# Reshaping a minibinder against a nucleotidyltransferase domain

The starting design was a 93-residue minibinder that lay against its target with a long loop and its fourth helix. The target was a nucleotidyltransferase domain-containing protein from the Terrabacteria group. Every structure here was modelled, and every verdict on binding is a prediction drawn from those models rather than a measurement.

Target sequence: MGAEGAREPVTAGAENAPHTGATGIPDQVRSALRACFQAYPWVKRVLVFGSRARGDAEERSDIDLAVEAPGASEHQWLELYFAIEELDTLLKIDLVRLEHASDELRREILSHGVTVYERS

Starting binder: RADILAALEALFGPDGEEVLDYYISMRLPDSPSDPRVSGRRIRLDLDDPEARAIFEAFVADILAVPPNDERAQRKAFRNFERGAFYLVLDRQQ

In silico complex, binder last:
């Protein structure tokens, strides 16, 4: 009985979070984004899409984010929009309100986007 | 009003009136770069003194910003958008 159980590390960490390393978003910006979205309870989920989700983004590429915000008012959306615009970055962050996307765009985002924030 | 047009002409040349129309007609920013996203357009009414004050403040801000300071230019525009969007939403009730 060769006990080669050394291949069973206790690495069952609770990394149930989305694949943040696959987002292509700089870590400092990603952390600021998550903190920002947490302040808005009506934000359900946010996905990165476009070049950063495909892995072919350049360093200065825009950050395309799709925001799932069912029932948010225009006033609430503007609050989030301007909060994101105040982040300390020169990268352009382009927010898409998922509920206002065409069915085609929404399916594309949901098929190829990478979740960067999800409220439990 | 003549001061606003003169400032726009100094910044953009003979297209100043077209530039004015561009800034006072805005799209709610759901995703202005993607035509596959629906959005509602709004228009700032410069006959409204409060709207005029917001636009005049924007012109003053953009004139004070160095042309190569992209961060300051973006901030001036976003401050204008914030004032304009909230005013229009308040007026429409």
């Amino acid at each position: 009985m060769g006990a080669e159980g050394a291949r069973e590390p206790v690495t069952a960490g609770a990394e149930n979070a989305p694949h943040t390393g696959a987002t292509g978003i700089p870590d400092q910006v990603r952390s600021a984004l998550r903190a920002c979205f947490q302040a808005y309870p009506w934000v359900k989920r946010v996905l990165v899409f476009g070049s950063r989700a495909r892995g072919d983004a350049e360093e200065r590429s825009d950050i395309d984010l799709a925001v799932e915000a069912p029932g948010a008012s225009e006033h609430q959306w503007l609050e989030l929009y301007f909060a994101i615009e105040e982040l300390d970055t020169l990268l352009k962050i382009d927010l898409v309100r998922l509920e206002h996307a065409s069915d085609e765009l929404r399916r594309e985002i949901l098929s190829h986007g990478v979740t960067v924030y999800e409220r439990s | 009003r003549a001061d606003i047009l003169a400032a726009l002409e100094a910044l953009f040349g003979p297209d100043g009136e077209e530039v004015l129309d561009y800034y006072i007609s805005m799209r709610l920013p759901d995703s202005p770069s993607d035509p596959r996203v629906s959005g509602r357009r709004i228009r700032l009414d410069l006959d409204d003194p409060e709207a005029r004050a917001i636009f005049e403040a924007f012109v003053a801000d953009i004139l004070a910003v160095p042309p190569n300071d992209e961060r300051a230019q973006r901030k001036a525009f976003r401050n204008f958008e914030r004032g304009a969007f909230y005013l229009v939403l308040d007026r429409q009730q």

On the binder's fourth helix, F85 and Y86 covered a hydrophobic patch formed by target L78 and F82, while nearby arginines paired with target E85, E86 and D88. The binder's loop ran past target W77 and V96 and made backbone hydrogen bonds with target H100 and S102. Just beyond the loop, binder R40 formed a salt bridge with target E74.

Each mutant was built on the best design up to that point, called the parent. All replacements were in the binder.

## 1. Positions 40 and 85

The first mutant combined R to N at position 40 with F to L at position 85, and the predicted effect was negative. In the parent, R40 reached from the second strand to target E74, and F85 rested against target L78 and F82. Asparagine has no charge to offer a glutamate, and leucine covers less surface than phenylalanine, so either loss could have mattered. The mutant could not be placed reliably on the target, and the starting design stayed.

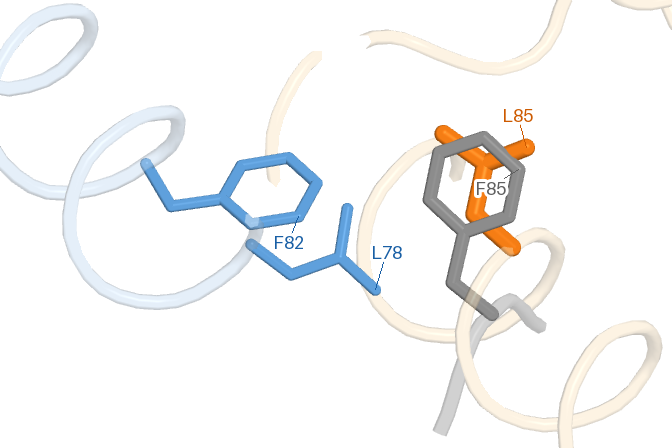
F to L at position 85 beside target L78 and F82, with the old side chain in gray, the new one in orange and target residues in blue. These views use one predicted model apiece and draw its polar contacts as dashes; the text counts only contacts that most of the models share.

## 2. Positions 82, 85 and 86

R to I at position 82, F to A at position 85 and Y to S at position 86 together had a negative predicted effect. All the original side chains had leaned on target F82 from the fourth helix. Binder R82 also paired with target E86, and the aromatic rings covered target L78. The new contacts were uncertain, but alanine and serine were probably too small to bury this patch. The parent was kept.

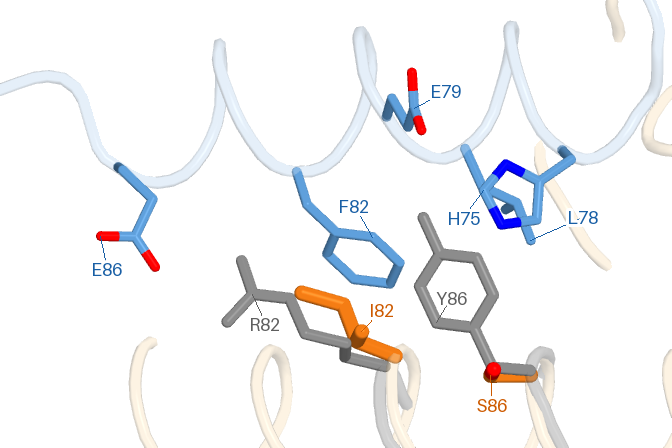
Y to S at position 86 and R to I at position 82, overlaid on the parent's pose near target H75, L78, E79, F82 and E86.

## 3. Positions 38, 81 and 89

This mutant carried S to A at position 38, E to R at position 81 and L to V at position 89. The predicted effect was positive, and it became the parent.

Binder R81 kept the glutamate's hydrogen bond to target Y81 and its contact with target F82, and added a salt bridge to target E85. A positive charge plausibly suited this acidic stretch. Binder V89, though smaller than leucine, met target H75 and L78 as well as E74. In the loop, A38 lost the serine's hydrogen bonds to target H100, and backbone bonds to target W77 and R97 also disappeared. The helix's gains may have outweighed these losses, although no replacement was tested alone.

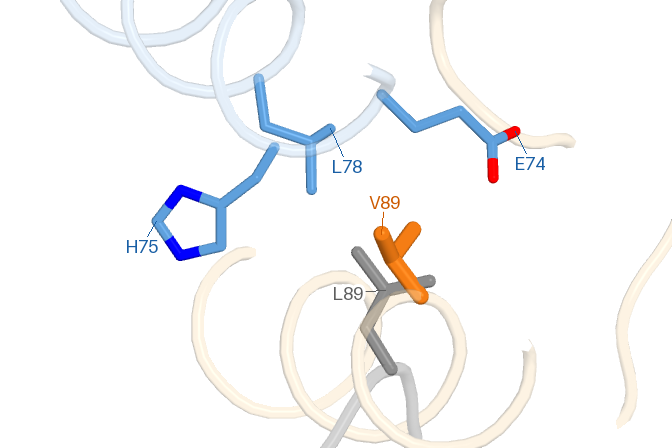
L to V at position 89, with target E74, H75 and L78.

## 4. Positions 30 and 74

With D to P at position 30 and R to I at position 74, the predicted effect was strongly negative. The parent's D30 had touched target W77 and hydrogen-bonded to target H100, despite sitting near the like charge of target E74. Binder R74, on the fourth helix, had no lasting partner. With no dependable model of the new complex, the contacts could not explain the drop or assign it to either replacement. The mutant was set aside.

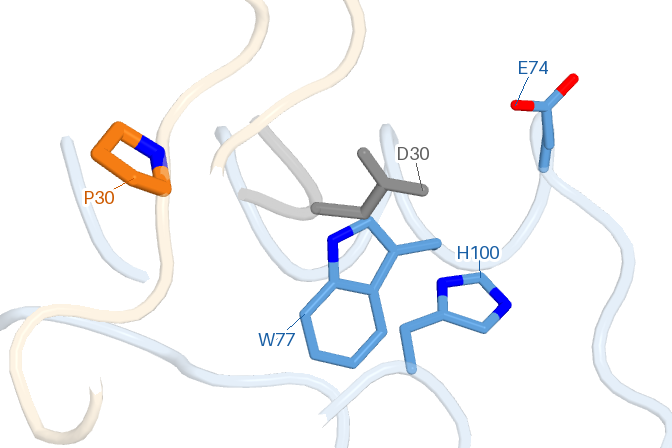
D to P at position 30, overlaid on the parent's pose beside target E74, W77 and H100.

## 5. Positions 28 and 30

Next came L to H at position 28 and D to V at position 30. The predicted effect was large and negative, so the parent remained. Binder L28, on the first strand, had only grazed target E74, while D30 lay against target W77 and H100. Valine cannot make the aspartate's side-chain hydrogen bond, and histidine made the strand more polar. Either might have unsettled the region, but the mutant's position was too uncertain to tell.

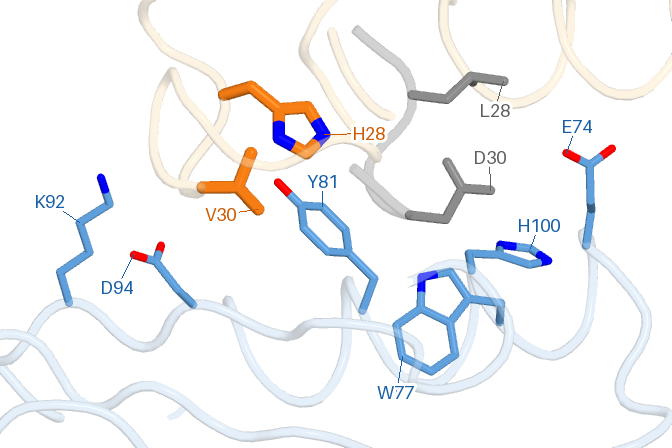
D to V at position 30 and L to H at position 28, overlaid on the parent's pose among target residues including E74, W77 and H100.

## 6. Positions 30, 32 and 86

D to P at position 30, P to E at position 32 and Y to F at position 86 gave a positive predicted effect, and all were carried forward.

Binder P30 gave up the hydrogen bond to target H100 but nestled against target W77, R97 and H100, and it removed a negative charge near target E74. Binder E32 traded the proline's contact with target V96 for a hydrogen bond to target Y81, though it came near the like charge of target E85. Binder F86 kept the tyrosine's contacts and added target E79, suggesting that the hydroxyl was dispensable. Proline at position 30 had also appeared in mutant 4, so the accompanying replacements evidently mattered.

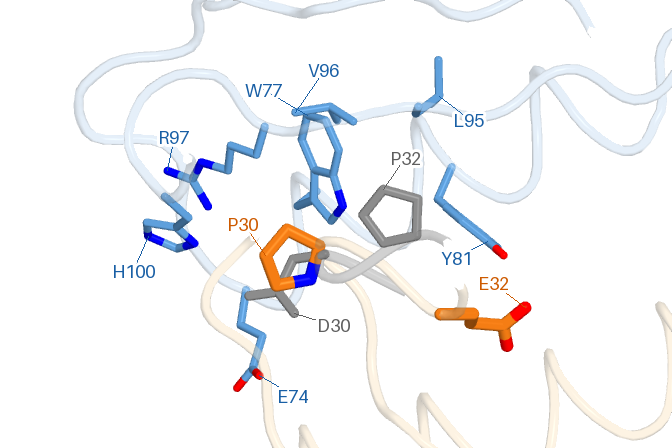
D to P at position 30 and P to E at position 32, among target residues including W77, Y81, V96, R97 and H100.

## 7. Positions 31 and 74

For S to G at position 31 with R to F at position 74, the predicted effect was positive, making this the new parent. Binder S31 had brushed target L95, whereas glycine made no lasting contact. Binder R74 had by now found a hydrogen bond to the backbone of target L90, whereas phenylalanine only skimmed target E85. These thinner contacts did not explain the gain, though glycine may have let the loop bend more easily after P30.

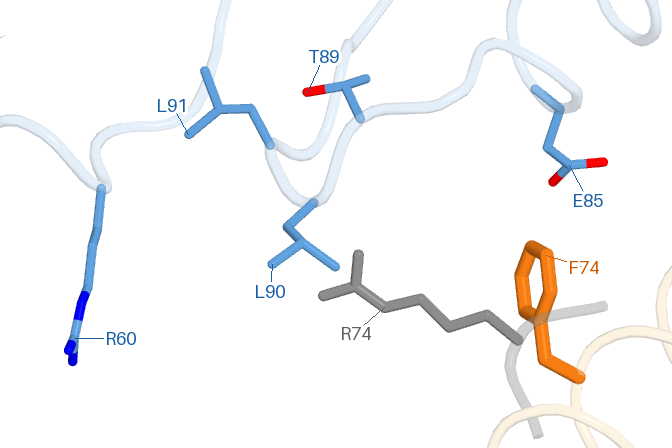
R to F at position 74, with target R60, E85, T89, L90 and L91.

## 8. Positions 74 and 85

The pairing of F to I at position 74 and F to Y at position 85 had a positive predicted effect, and both were kept. Binder I74 made no persistent contact, and Y85 covered target L78 and F82 just as phenylalanine had. Tyrosine preserved an aromatic ring over the patch while adding a polar tip, but no new interaction accounted for the improvement. Both replacements from mutant 4 were now in the parent, so neither was harmful in every setting.

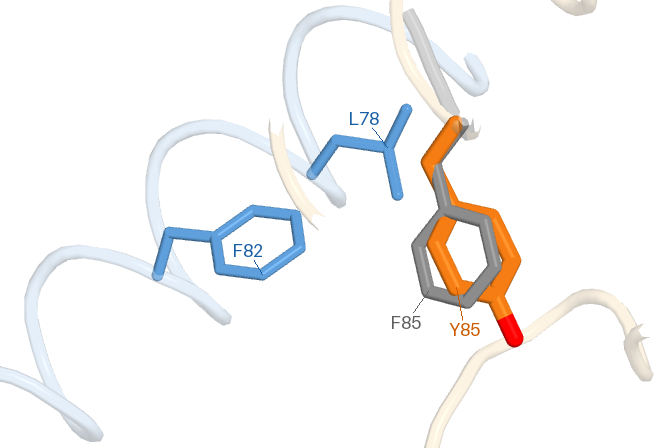
F to Y at position 85, with target L78 and F82.

## 9. Positions 34 and 78

This mutant had D to T at position 34 and R to K at position 78. Its predicted effect was strongly negative, and it was dropped. Binder D34, in the loop, had no regular target partner, while R78 hydrogen-bonded to the backbone of target E85. Lysine keeps the charge but lacks arginine's reach and broad hydrogen-bonding head, which may have mattered. No trustworthy pose emerged, and a change in loop shape was also possible.

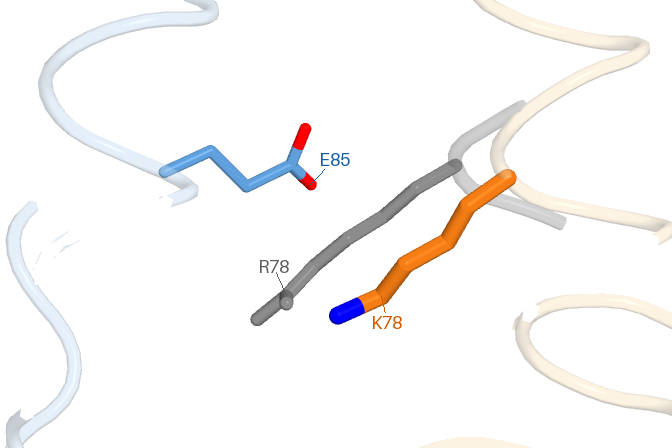
R to K at position 78, with target E85.

## 10. Positions 42 and 71

I to L at position 42 and R to K at position 71 had an essentially neutral predicted effect, leaving the parent in place. Neither the strand position, 42, nor the helix position, 71, held a lasting target contact before or after. The starting salt bridge between binder R71 and target D88 had already gone, so these conservative replacements probably had little to disturb.

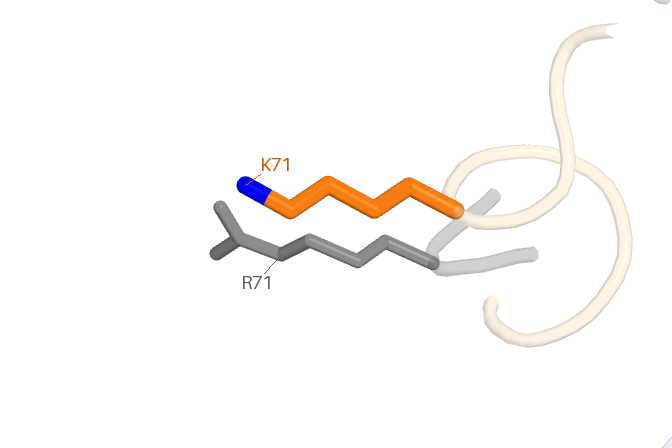
R to K at position 71, with no target residue near enough to show.

## 11. Positions 81, 82 and 92

When R to A at position 81, R to N at position 82 and Q to E at position 92 were combined, the predicted effect was sharply negative. Both binder arginines had lain against target F82, and R81 also bonded to target Y81 and E85. Binder Q92 had lightly touched target E74. The new complex could not be modelled reliably, but removing positive charges and adding a negative one probably matched this acidic surface poorly. The parent stood.

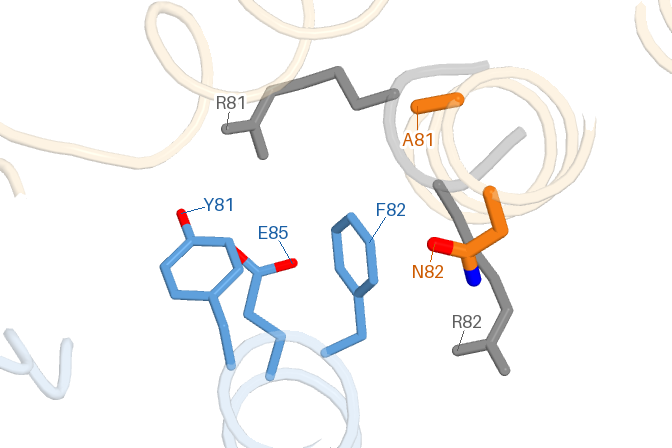
R to A at position 81 and R to N at position 82, with target Y81, F82 and E85.

## 12. Positions 14 and 46

P to R at position 14 and L to P at position 46 produced a large negative predicted effect, and neither was retained. Both sat in binder loops with no lasting hold on the target, so the contacts offered no explanation, and the mutant found no convincing placement. Because proline restricts the backbone, removing one and adding another may have disturbed the binder's own fold.

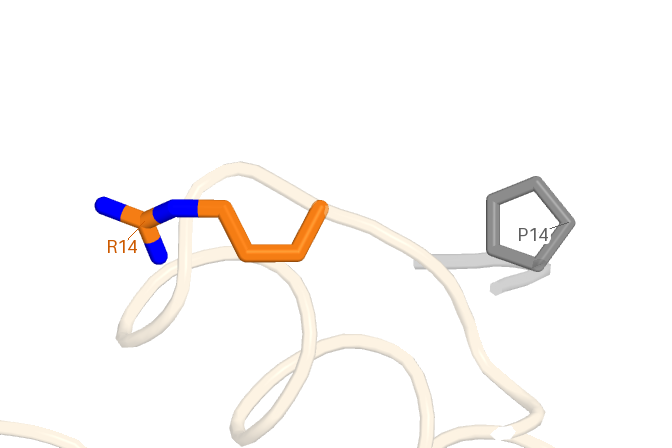
P to R at position 14, overlaid on the parent's pose, with no target residue near enough to show.

## 13. Positions 86 and 89

Here the replacements were F to L at position 86 and V to L at position 89. The predicted effect was strongly negative, and the parent was unchanged. Binder F86 had pressed against target H75, L78, E79 and F82, but leucine only brushed H75 and L78. Binder L89 kept the valine's partners, while neighbouring D90 lost its hydrogen bond to target H75. The contacts suggested a cost to losing the broad aromatic ring, although extra bulk at position 89 could have contributed.

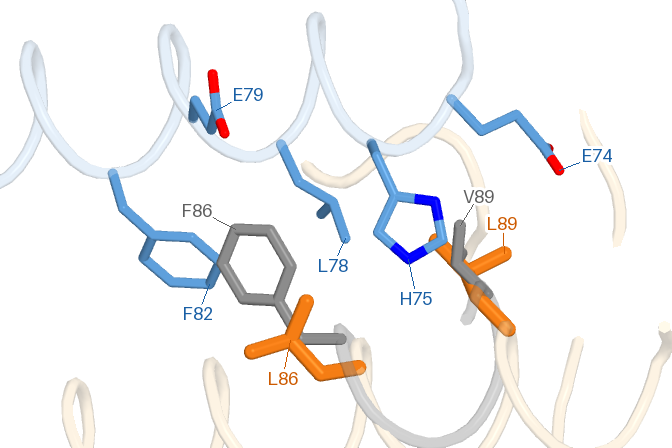
V to L at position 89 and F to L at position 86, with target E74, H75, L78, E79 and F82.

## 14. Positions 32 and 86

After E to L at position 32 and F to V at position 86, the predicted effect was heavily negative, and the mutant was discarded. In this parent, E32 made only glancing contact with target L95 and V96, whereas F86 was well seated on the target helix. Valine probably could not fill the ring's space, echoing the leucine and serine mutants. That remained an inference, since the pose was uncertain and position 86 never changed alone.

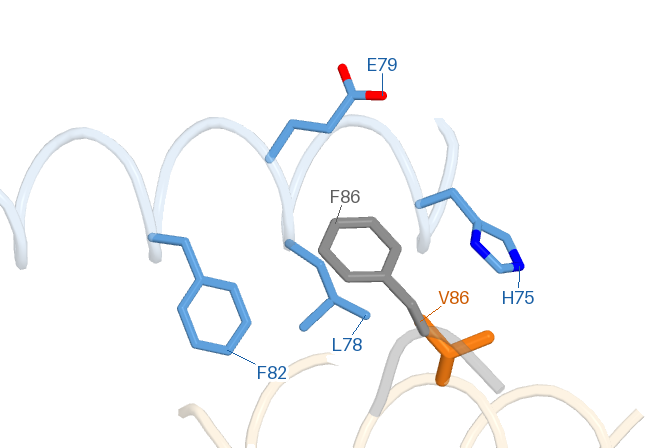
F to V at position 86, with target H75, L78, E79 and F82.

## 15. Positions 29, 38 and 92

This mutant joined P to L at position 29, A to S at position 38 and Q to N at position 92. The predicted effect was strongly negative, so the parent stayed. Binder L29 grazed target W77 and H100 as proline had. Binder S38 kept the backbone bond to target H100 that A38 had by then regained, swapping alanine's packing for another hydrogen bond. Binder N92 lost a faint contact with target E74. Such small shifts did not explain the result, though losing proline may have loosened the loop.

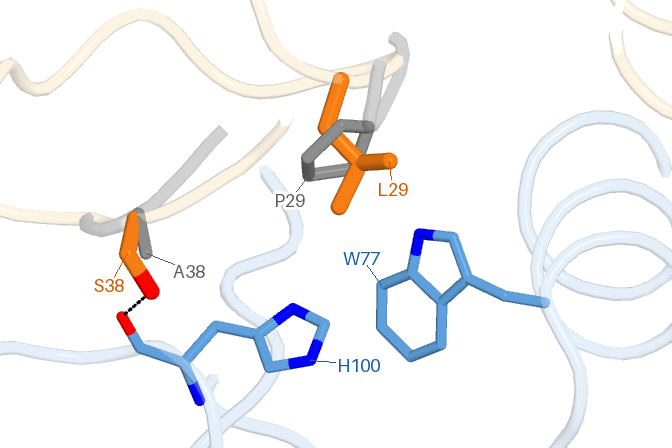
P to L at position 29 and A to S at position 38, with target W77 and H100.

## 16. Positions 30, 31 and 43

P to E at position 30, G to S at position 31 and R to V at position 43 had a large negative predicted effect and were not adopted. The parent's P30 had settled against target L78 and Y81. Glutamate met target W77 instead, binder P29 took over the vacated contacts, and binder V37 lost touch with target H100. Neither S31 nor the strand residue V43 engaged the target consistently. The shift suggested that the proline and glycine had helped set the loop's shape.

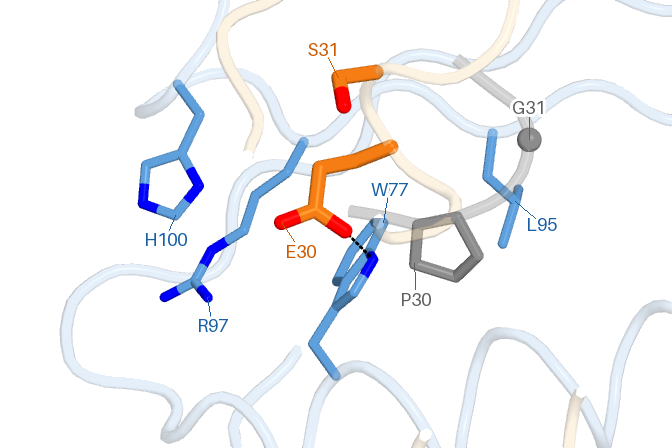
P to E at position 30 and G to S at position 31, with the parent overlaid on the new pose near target W77, L95, R97 and H100.

## The final design

The best design was mutant 8, which accumulated the changes from mutants 3, 6, 7 and 8. It differed from the start by P30, G31, E32, A38, I74, R81, Y85, F86 and V89. Its predicted binding was far better than the starting design's, and its interface was modelled with confidence.

Final binder: RADILAALEALFGPDGEEVLDYYISMRLPPGESDPRVAGRRIRLDLDDPEARAIFEAFVADILAVPPNDERAQIKAFRNFRRGAYFLVVDRQQ

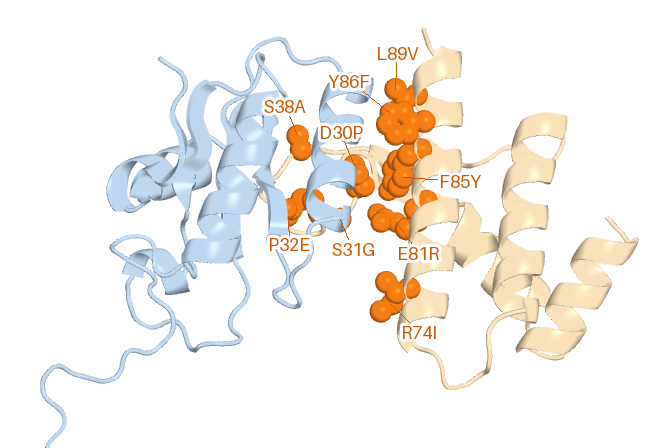
The whole final complex, with the target in pale blue, the binder in pale orange and side chains that differ from the start as orange spheres.

## What this target wants from a binder

The predictions favored a helix that covered target L78 and F82 with aromatic rings at binder positions 85 and 86, with a compact valine at 89. Around that patch they favored arginines: binder R81 paired with target E85, R78 bonded to that residue's backbone, R82 lay against target F82, and R40 paired with target E74. Binder D90 added a hydrogen bond to target H75.

In the loop, the favored design had prolines at 29 and 30 followed by glycine at 31. Binder R36 and A38 made backbone hydrogen bonds to target S102 and H100, respectively. Between them, hydrophobic V37 rested on target V96 and H100, and the R36 side chain paired with target E108.

The predictions went against mutants that put smaller, nonaromatic residues at 85 or 86, removed interface arginines, or replaced the loop prolines at 14, 29 or 30. Since replacements always came in groups, these preferences are best read as applying to combinations of residues.